# Minibinder design against a bacterial adenylate/guanylate cyclase domain

The target is a bacterial adenylate/guanylate cyclase domain-containing protein.

Target sequence: MERKLTAILSADVKGYSRLMGEDEEATVRTLTAYRQVMAGLIRQHRGQVVDSPGDNLLAEFASVVDAVRCAVEIQRELKAWNTGLPEVSIVPVAVHSEAEQI

Starting binder: GITVQIYIPLDDDGNIYFRIVIELDEDDIDTFYISLIQYVNGEEEVINEIEVNVPLEKLLEALEEFLEKAKQAETMEEVIELFKEFIEELLQ

Backbone model:
Amino acid sequence: MERKLTAILSADVKGYSRLMGEDEEATVRTLTAYRQVMAGLIRQHRGQVVDSPGDNLLAEFASVVDAVRCAVEIQRELKAWNTGLPEVSIVPVAVHSEAEQI
Amino acid sequence: GITVQIYIPLDDDGNIYFRIVIELDEDDIDTFYISLIQYVNGEEEVINEIEVNVPLEKLLEALEEFLEKAKQAETMEEVIELFKEFIEELLQ
Repeated sequence: MERKLTAILSADVKGYSRLMGEDEEATVRTLTAYRQVMAGLIRQHRGQVVDSPGDNLLAEFASVVDAVRCAVEIQRELKAWNTGLPEVSIVPVAVHSEAEQI
Repeated sequence: GITVQIYIPLDDDGNIYFRIVIELDEDDIDTFYISLIQYVNGEEEVINEIEVNVPLEKLLEALEEFLEKAKQAETMEEVIELFKEFIEELLQ
């Protein structure tokens, strides 16, 4: 049977329950920033966010190549945000608003 | 950090799928954990998997070939063999 293959991207925050327990407000701010960054990259790679339950983000792509490229870019972008944080942050992601830096 | 995973259903019912987990190591080298998975009785069963450190473009080239052939596969045995060929290409 032949079918058109799609790709579903799922992104989750590592240690979400622990981070929420340590500092809920900081975790929510970080998750909000993550979603904004990821949503932008997903749109740039012709994907569509289909749901964002809890700390998860789900996106659908018509091209598997685009989905994989997007996933690599997400990891690289969010790693760069995380390495820019001072030691006082207990969240692995930078707390900068992406919109403020454009 | 985050965990980023790609799921690619290979059958109409979504009981067989390809999963790729994308991670960067400490030196920014792309690490891909690639699994062929069957969903049996509400549980995931990993049929085969590999961890590779390859350039993204090499992965994408092999992946496109694998997926194009997998679209036309009629049996799970054919998919399993195609996945082995995909792995061999990545390790060359």

All structures and binding effects here are model predictions, and experiments could tell a different story.

## The first strand and its neighbours

Trial 1 combines V4I and E57N, and ranks level with the incumbent, the starting design. The larger I4 extends its reach to target A11 and I74, while neutral N57 gives up the salt bridge to target R69. A gain and a loss may cancel, or neither may matter much.

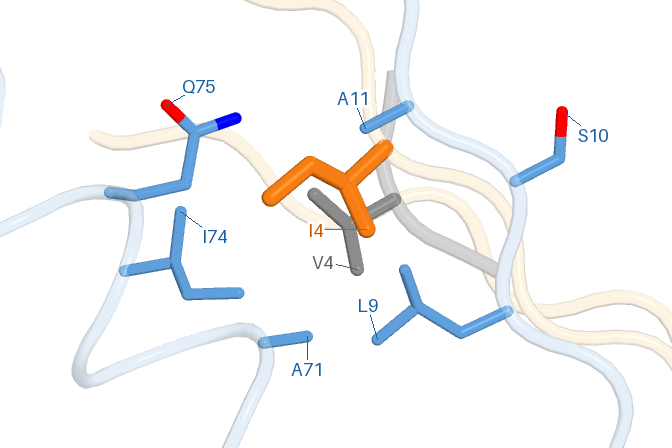
V4I beside target L9, A11, A71, I74 and Q75, with the old side chain gray, the new one orange and target residues blue. Only one of the repeated predictions is pictured each time, with dashes for its possible hydrogen bonds; some don't hold up in repeat predictions, and the text doesn't count them.

Trial 2 makes I8M and L56I, with little change in predicted affinity. M8 leaves target V64 for R3 and L5, and I56 adds target R69 to its V72 contact. The binder also shifts, its I2 trading target V13 and Y34 for the helix around A71.

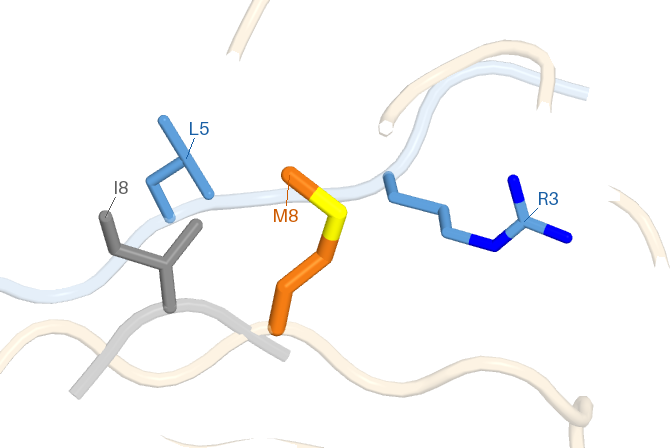
I8M near target R3 and L5, with the old binder laid onto the new pose.

With I8R and L67N in trial 3, the ranking again holds steady. R8 hydrogen-bonds to the backbone of target R3 but brings like charges together, which may offset the benefit. Polar N67 still lies against target L5 and V64, and the binder shifts much as before.

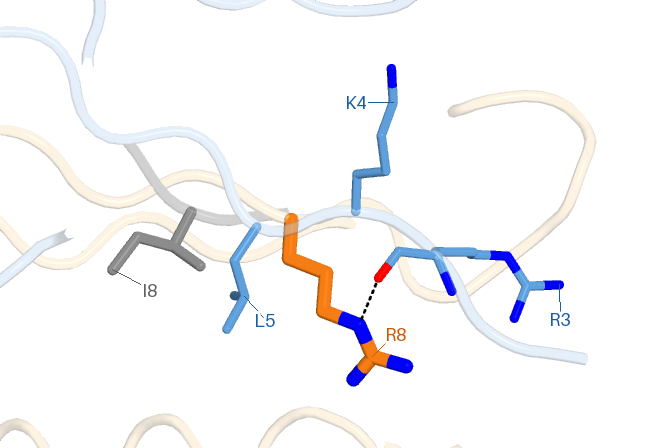
I8R near target R3, K4 and L5, with the old binder laid onto the new pose.

Trial 4 introduces I2R and L24D, and predicted affinity falls. R2 adds hydrogen bonds to target Q75 but abandons I2's packing against D12, V13 and Y34. The short, charged D24 only grazes target Q75, where leucine covered Q75, R76 and K79. Lost nonpolar packing is a likely cost, though either mutation could be responsible.

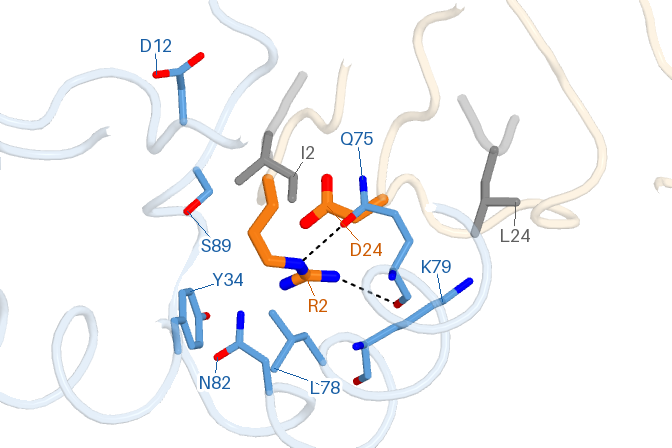
I2R and L24D amid target D12, Y34, Q75, L78 and K79.

## The binder helix and second strand

Trial 5, T3V with L60F, ranks lower. V3 keeps its backbone pairing with target D12, and F60 meets the same target V65, V68 and R69 as leucine did. Binder F32 loses target V72, so the ring may disturb nearby packing, but T3V cannot be ruled out.

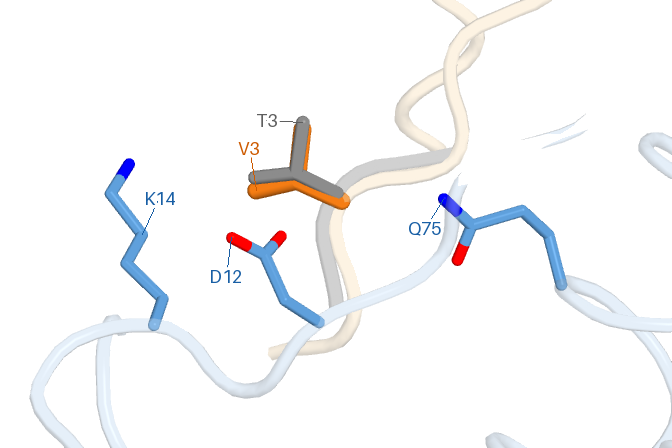
T3V near target D12, K14 and Q75.

In trial 6, L67M leaves the modelled interface about as good as before. Methionine, flexible and similarly nonpolar, takes over leucine's contacts with target L5 and V64. Binder E23 loses its salt bridge to target K14 at no evident cost.

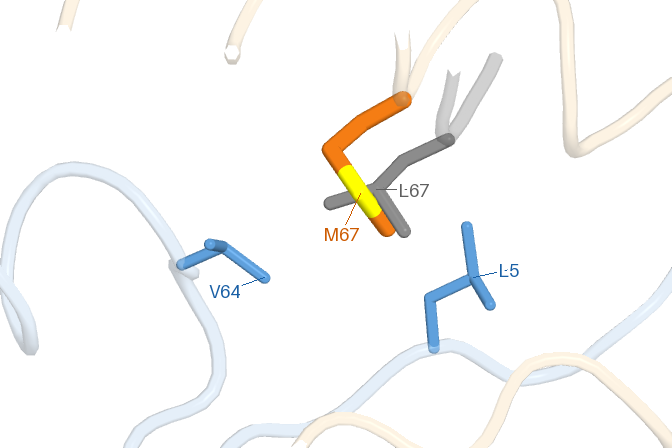
L67M against target L5 and V64.

Trial 7 pairs L56I with L60M, and the modelled interface deteriorates. I56 spreads onto target V68 and R69, while M60 keeps V65 and V68 but lets go of R69. Since L56I was tolerated in trial 2, albeit in a shifted pose, suspicion falls on position 60.

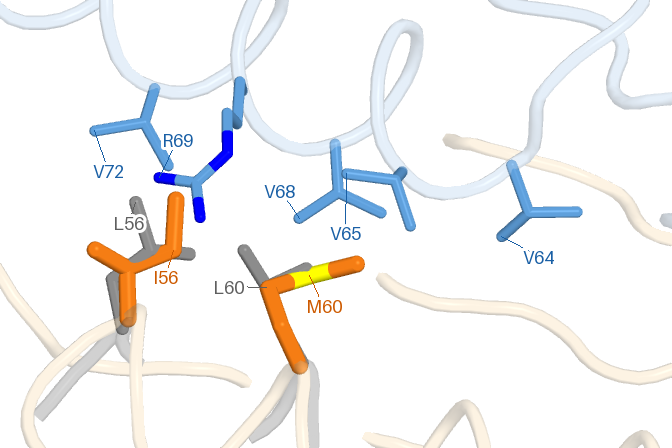
L56I and L60M facing target V65, V68, R69 and V72.

I22Q, in trial 8, makes no real difference to the ranking. Glutamine loses isoleucine's contact with target A71, keeps V72 and adds a side-chain hydrogen bond to Q75. That polar partner may repay the lost packing.

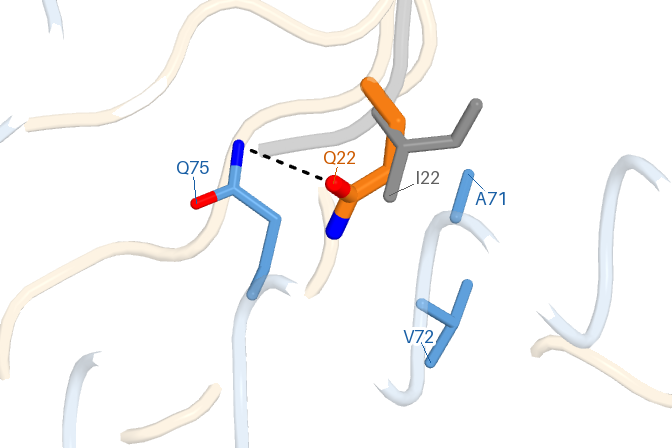
I22Q beside target A71, V72 and Q75.

Trial 9 tests P9A and D30E, and predicted affinity stays put. Position 9 only brushes target L5 and T6 with either residue. E30 preserves the salt bridge to target R76, so either length of acid seems to serve.

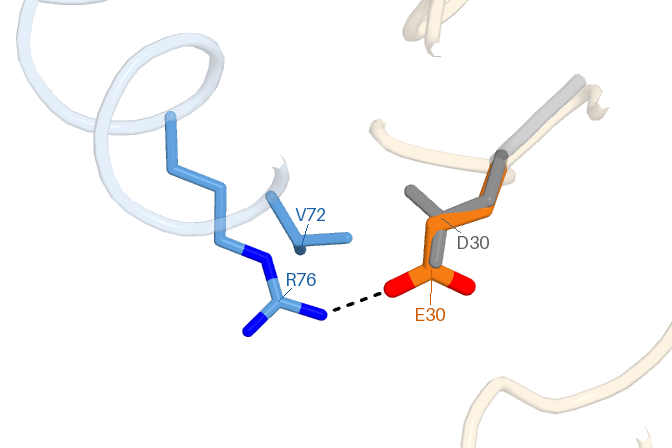
D30E near target V72 and R76.

For Q5M plus I22R in trial 10, predicted affinity falls. M5 retains backbone pairing with target S10 and picks up V95. R22 hydrogen-bonds to target Q75, as the tolerated glutamine did, but puts a positive charge near target R76. Repulsion is plausible, although the mutations are not separated.

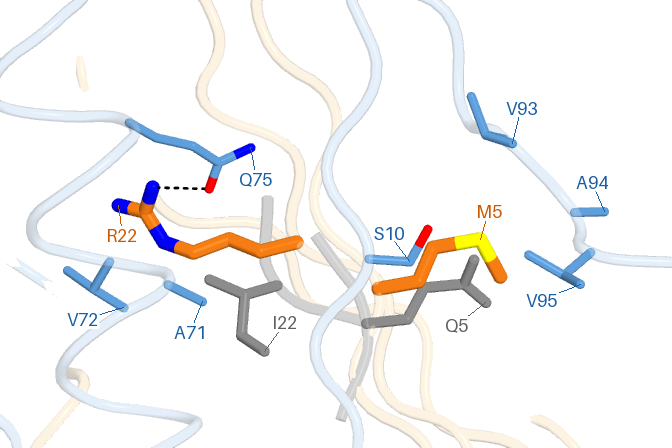
Q5M and I22R with target S10, V72, Q75 and V95.

Trial 11 makes L60W, which ranks lower. Tryptophan touches target V65 and R69 but loses V68, and the binder shifts. Together with the phenylalanine and methionine trials, this suggests that the patch fits leucine's compact, branched shape, and that hydrophobicity alone is not enough.

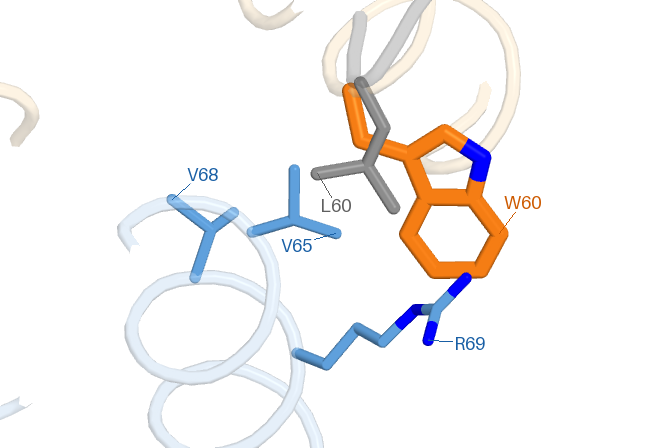
L60W against target V65, V68 and R69.

## The sheet and the loop facing target R76

Under Q5H and F32K, in trial 12, the modelled interface deteriorates. H5 maintains backbone pairing with target S10, whereas K32 has no lasting target contact in place of phenylalanine's packing on V72. Uncovering that valine may hurt, but this is also another unfavorable pair involving position 5.

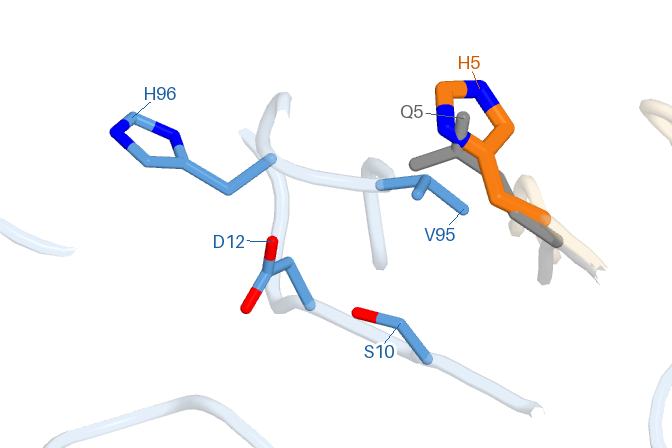
Q5H near target S10, D12, V95 and H96.

Trial 13 introduces I29E, and predicted affinity rises, making this the new incumbent. Isoleucine had no stable partner on the target, while glutamate lies against target R76 and forms a salt bridge with it.

The binder's first strand also slides: G1 pairs with target D12 instead of K14, and I2 leaves target V13 and Y34 for A71 and I74. Similar shifts brought no gain in trials 2, 3 and 11, so the new charge pair is the likelier explanation.

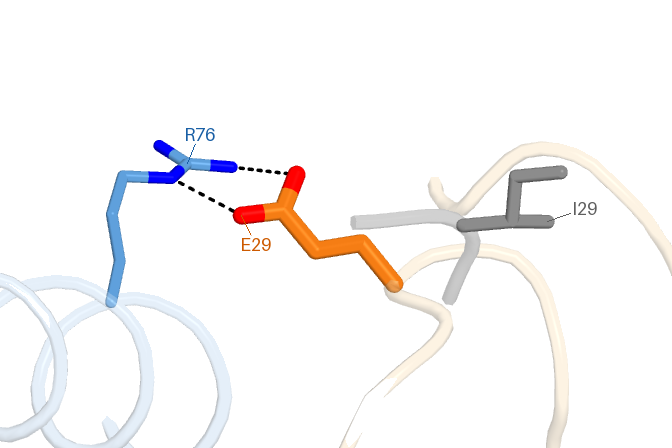
I29E beside target R76.

## The ends of the first strand and nearby packing

Trial 14 adds G1S and ranks alongside the incumbent, so glycine stays. Serine gains hydrogen bonding to target D12 but loses glycine's backbone bonds to V93 and A94, apparently an even exchange.

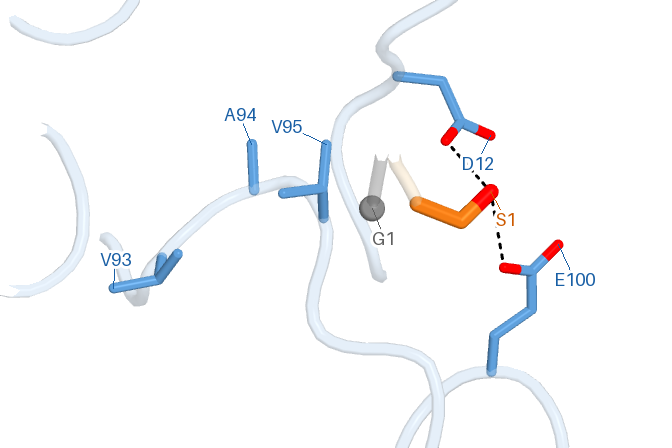
G1S near target D12, V93 and A94.

Trial 15 combines Y7P and L67I, and the modelled interface improves. Both mutations join I29E in the incumbent. Tyrosine had paired with the backbone of target T6 and contacted I8, E98 and E100, whereas proline, which lacks a backbone NH, only skims L5 and T6. I67 keeps target L5 and V64, and binder A70 gains a backbone hydrogen bond to target R3. The contacts do not readily explain the gain, and neither mutation is tested alone.

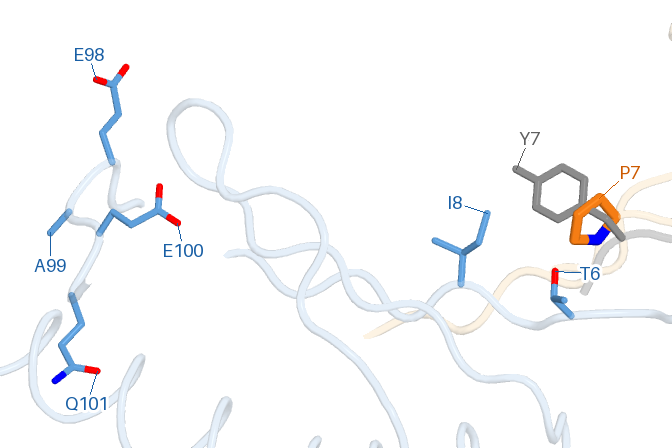
Y7P near target T6, I8, E98 and E100.

In trial 16, I67A leaves predicted affinity essentially unchanged, and isoleucine is retained. Alanine scarcely reaches target L5 and V64, while binder F32 regains target V72. With methionine and asparagine also tolerated earlier, packing at position 67 appears to contribute little.

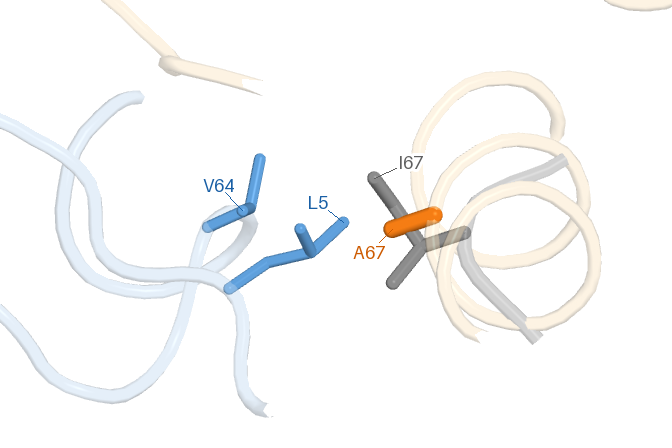
I67A opposite target L5 and V64.

Trial 17, L24K with Q72Y, ranks lower. In the shifted pose, L24 covers target A71, V72 and Q75, and lysine loses A71 while bringing charge to a largely nonpolar patch. Binder Y72 gains packing on target E2, which glutamine hardly touched. As in trial 4, a charge at position 24 is a suspect, but it is not isolated.

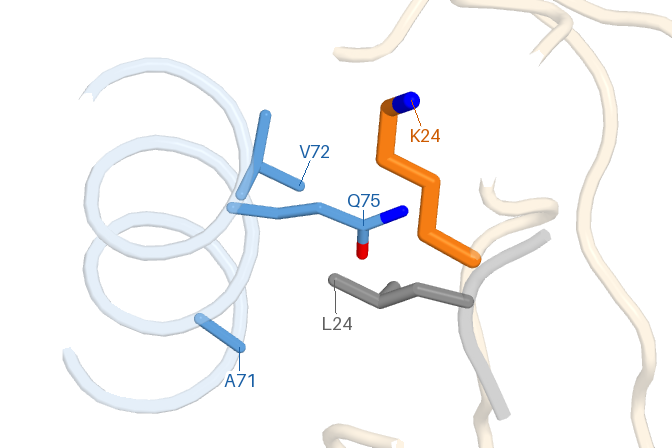
L24K against target A71, V72 and Q75.

Trial 18 applies G1S to the current incumbent, and the ranking hardly moves. Serine keeps backbone pairing with target D12, adds pairing with V93 and touches A94. Extra contacts at this probably mobile chain end seem to count for little.

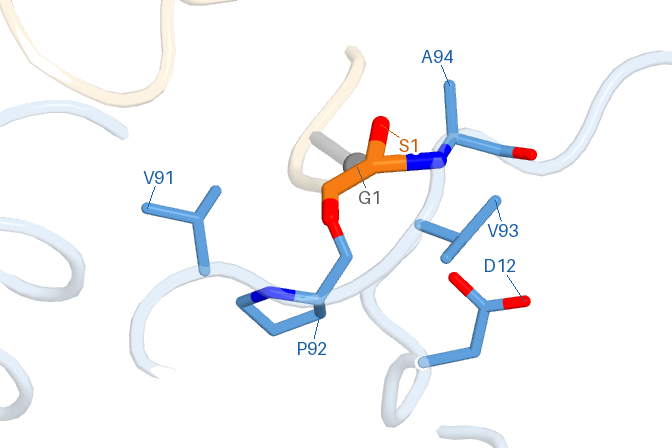
G1S beside target D12, V93 and A94.

Trial 19 couples G1S with I2V, with no appreciable change in predicted affinity, and neither is kept. S1 hydrogen-bonds to target D12. The shorter V2 loses target I74 but holds L9, A71 and Q75, which seems to be enough.

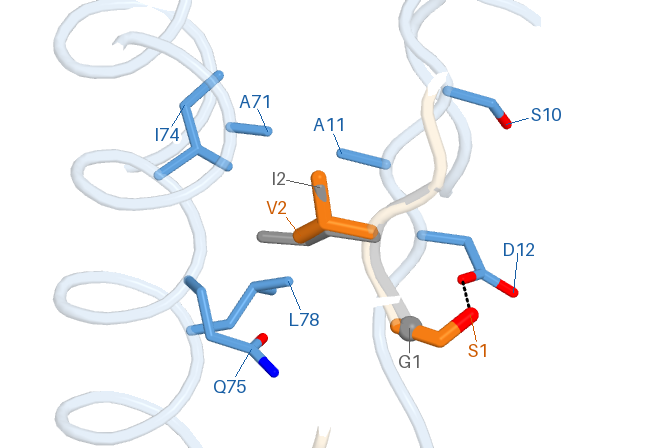
G1S and I2V near target D12, A71, I74 and Q75.

## What this target wants from a binder

The best design overall comes from trial 15. It carries Y7P, I29E and L67I, and ranks higher than the start, with a confidently predicted interface.

Final binder: GITVQIPIPLDDDGNIYFRIVIELDEDDEDTFYISLIQYVNGEEEVINEIEVNVPLEKLLEALEEFIEKAKQAETMEEVIELFKEFIEELLQ

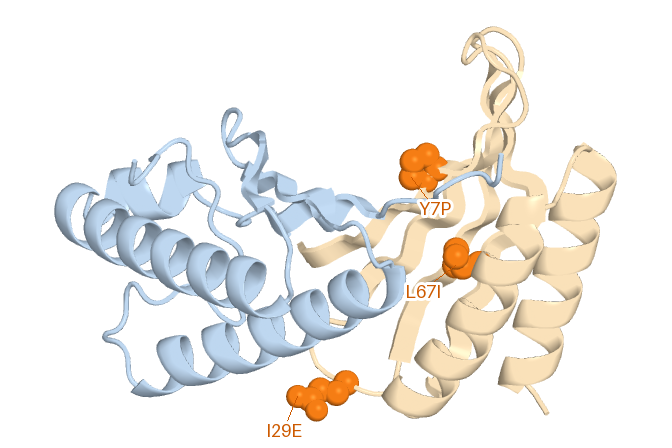
The final complex, target pale blue and binder pale orange, with side chains that differ from the start as orange spheres.

The predictions favor an edge strand that extends the target's sheet, with binder G1, T3 and Q5 pairing through their backbones with target D12, S10 and I8. The alternating residues I2, V4 and I6 lay aliphatic side chains against the target helix from V64 to Q75.

Along that helix, the predictions favor leucine at binder position 60, over target V65, V68 and R69, and probably a nonpolar residue at 24, over A71, V72 and Q75. Acids suit the neighbouring positive charges. E29 against target R76 is the only gain traced to a single mutation, while binder E57 and E26 pair with target R69 and K14. Positions 1 and 67 are forgiving, and P7 is supported only together with I67.

The clearest thing to avoid is tryptophan at 60. Paired mutations also argue, less firmly, against phenylalanine or methionine there, a charge at 24, and positive residues at 2, 22 or 32.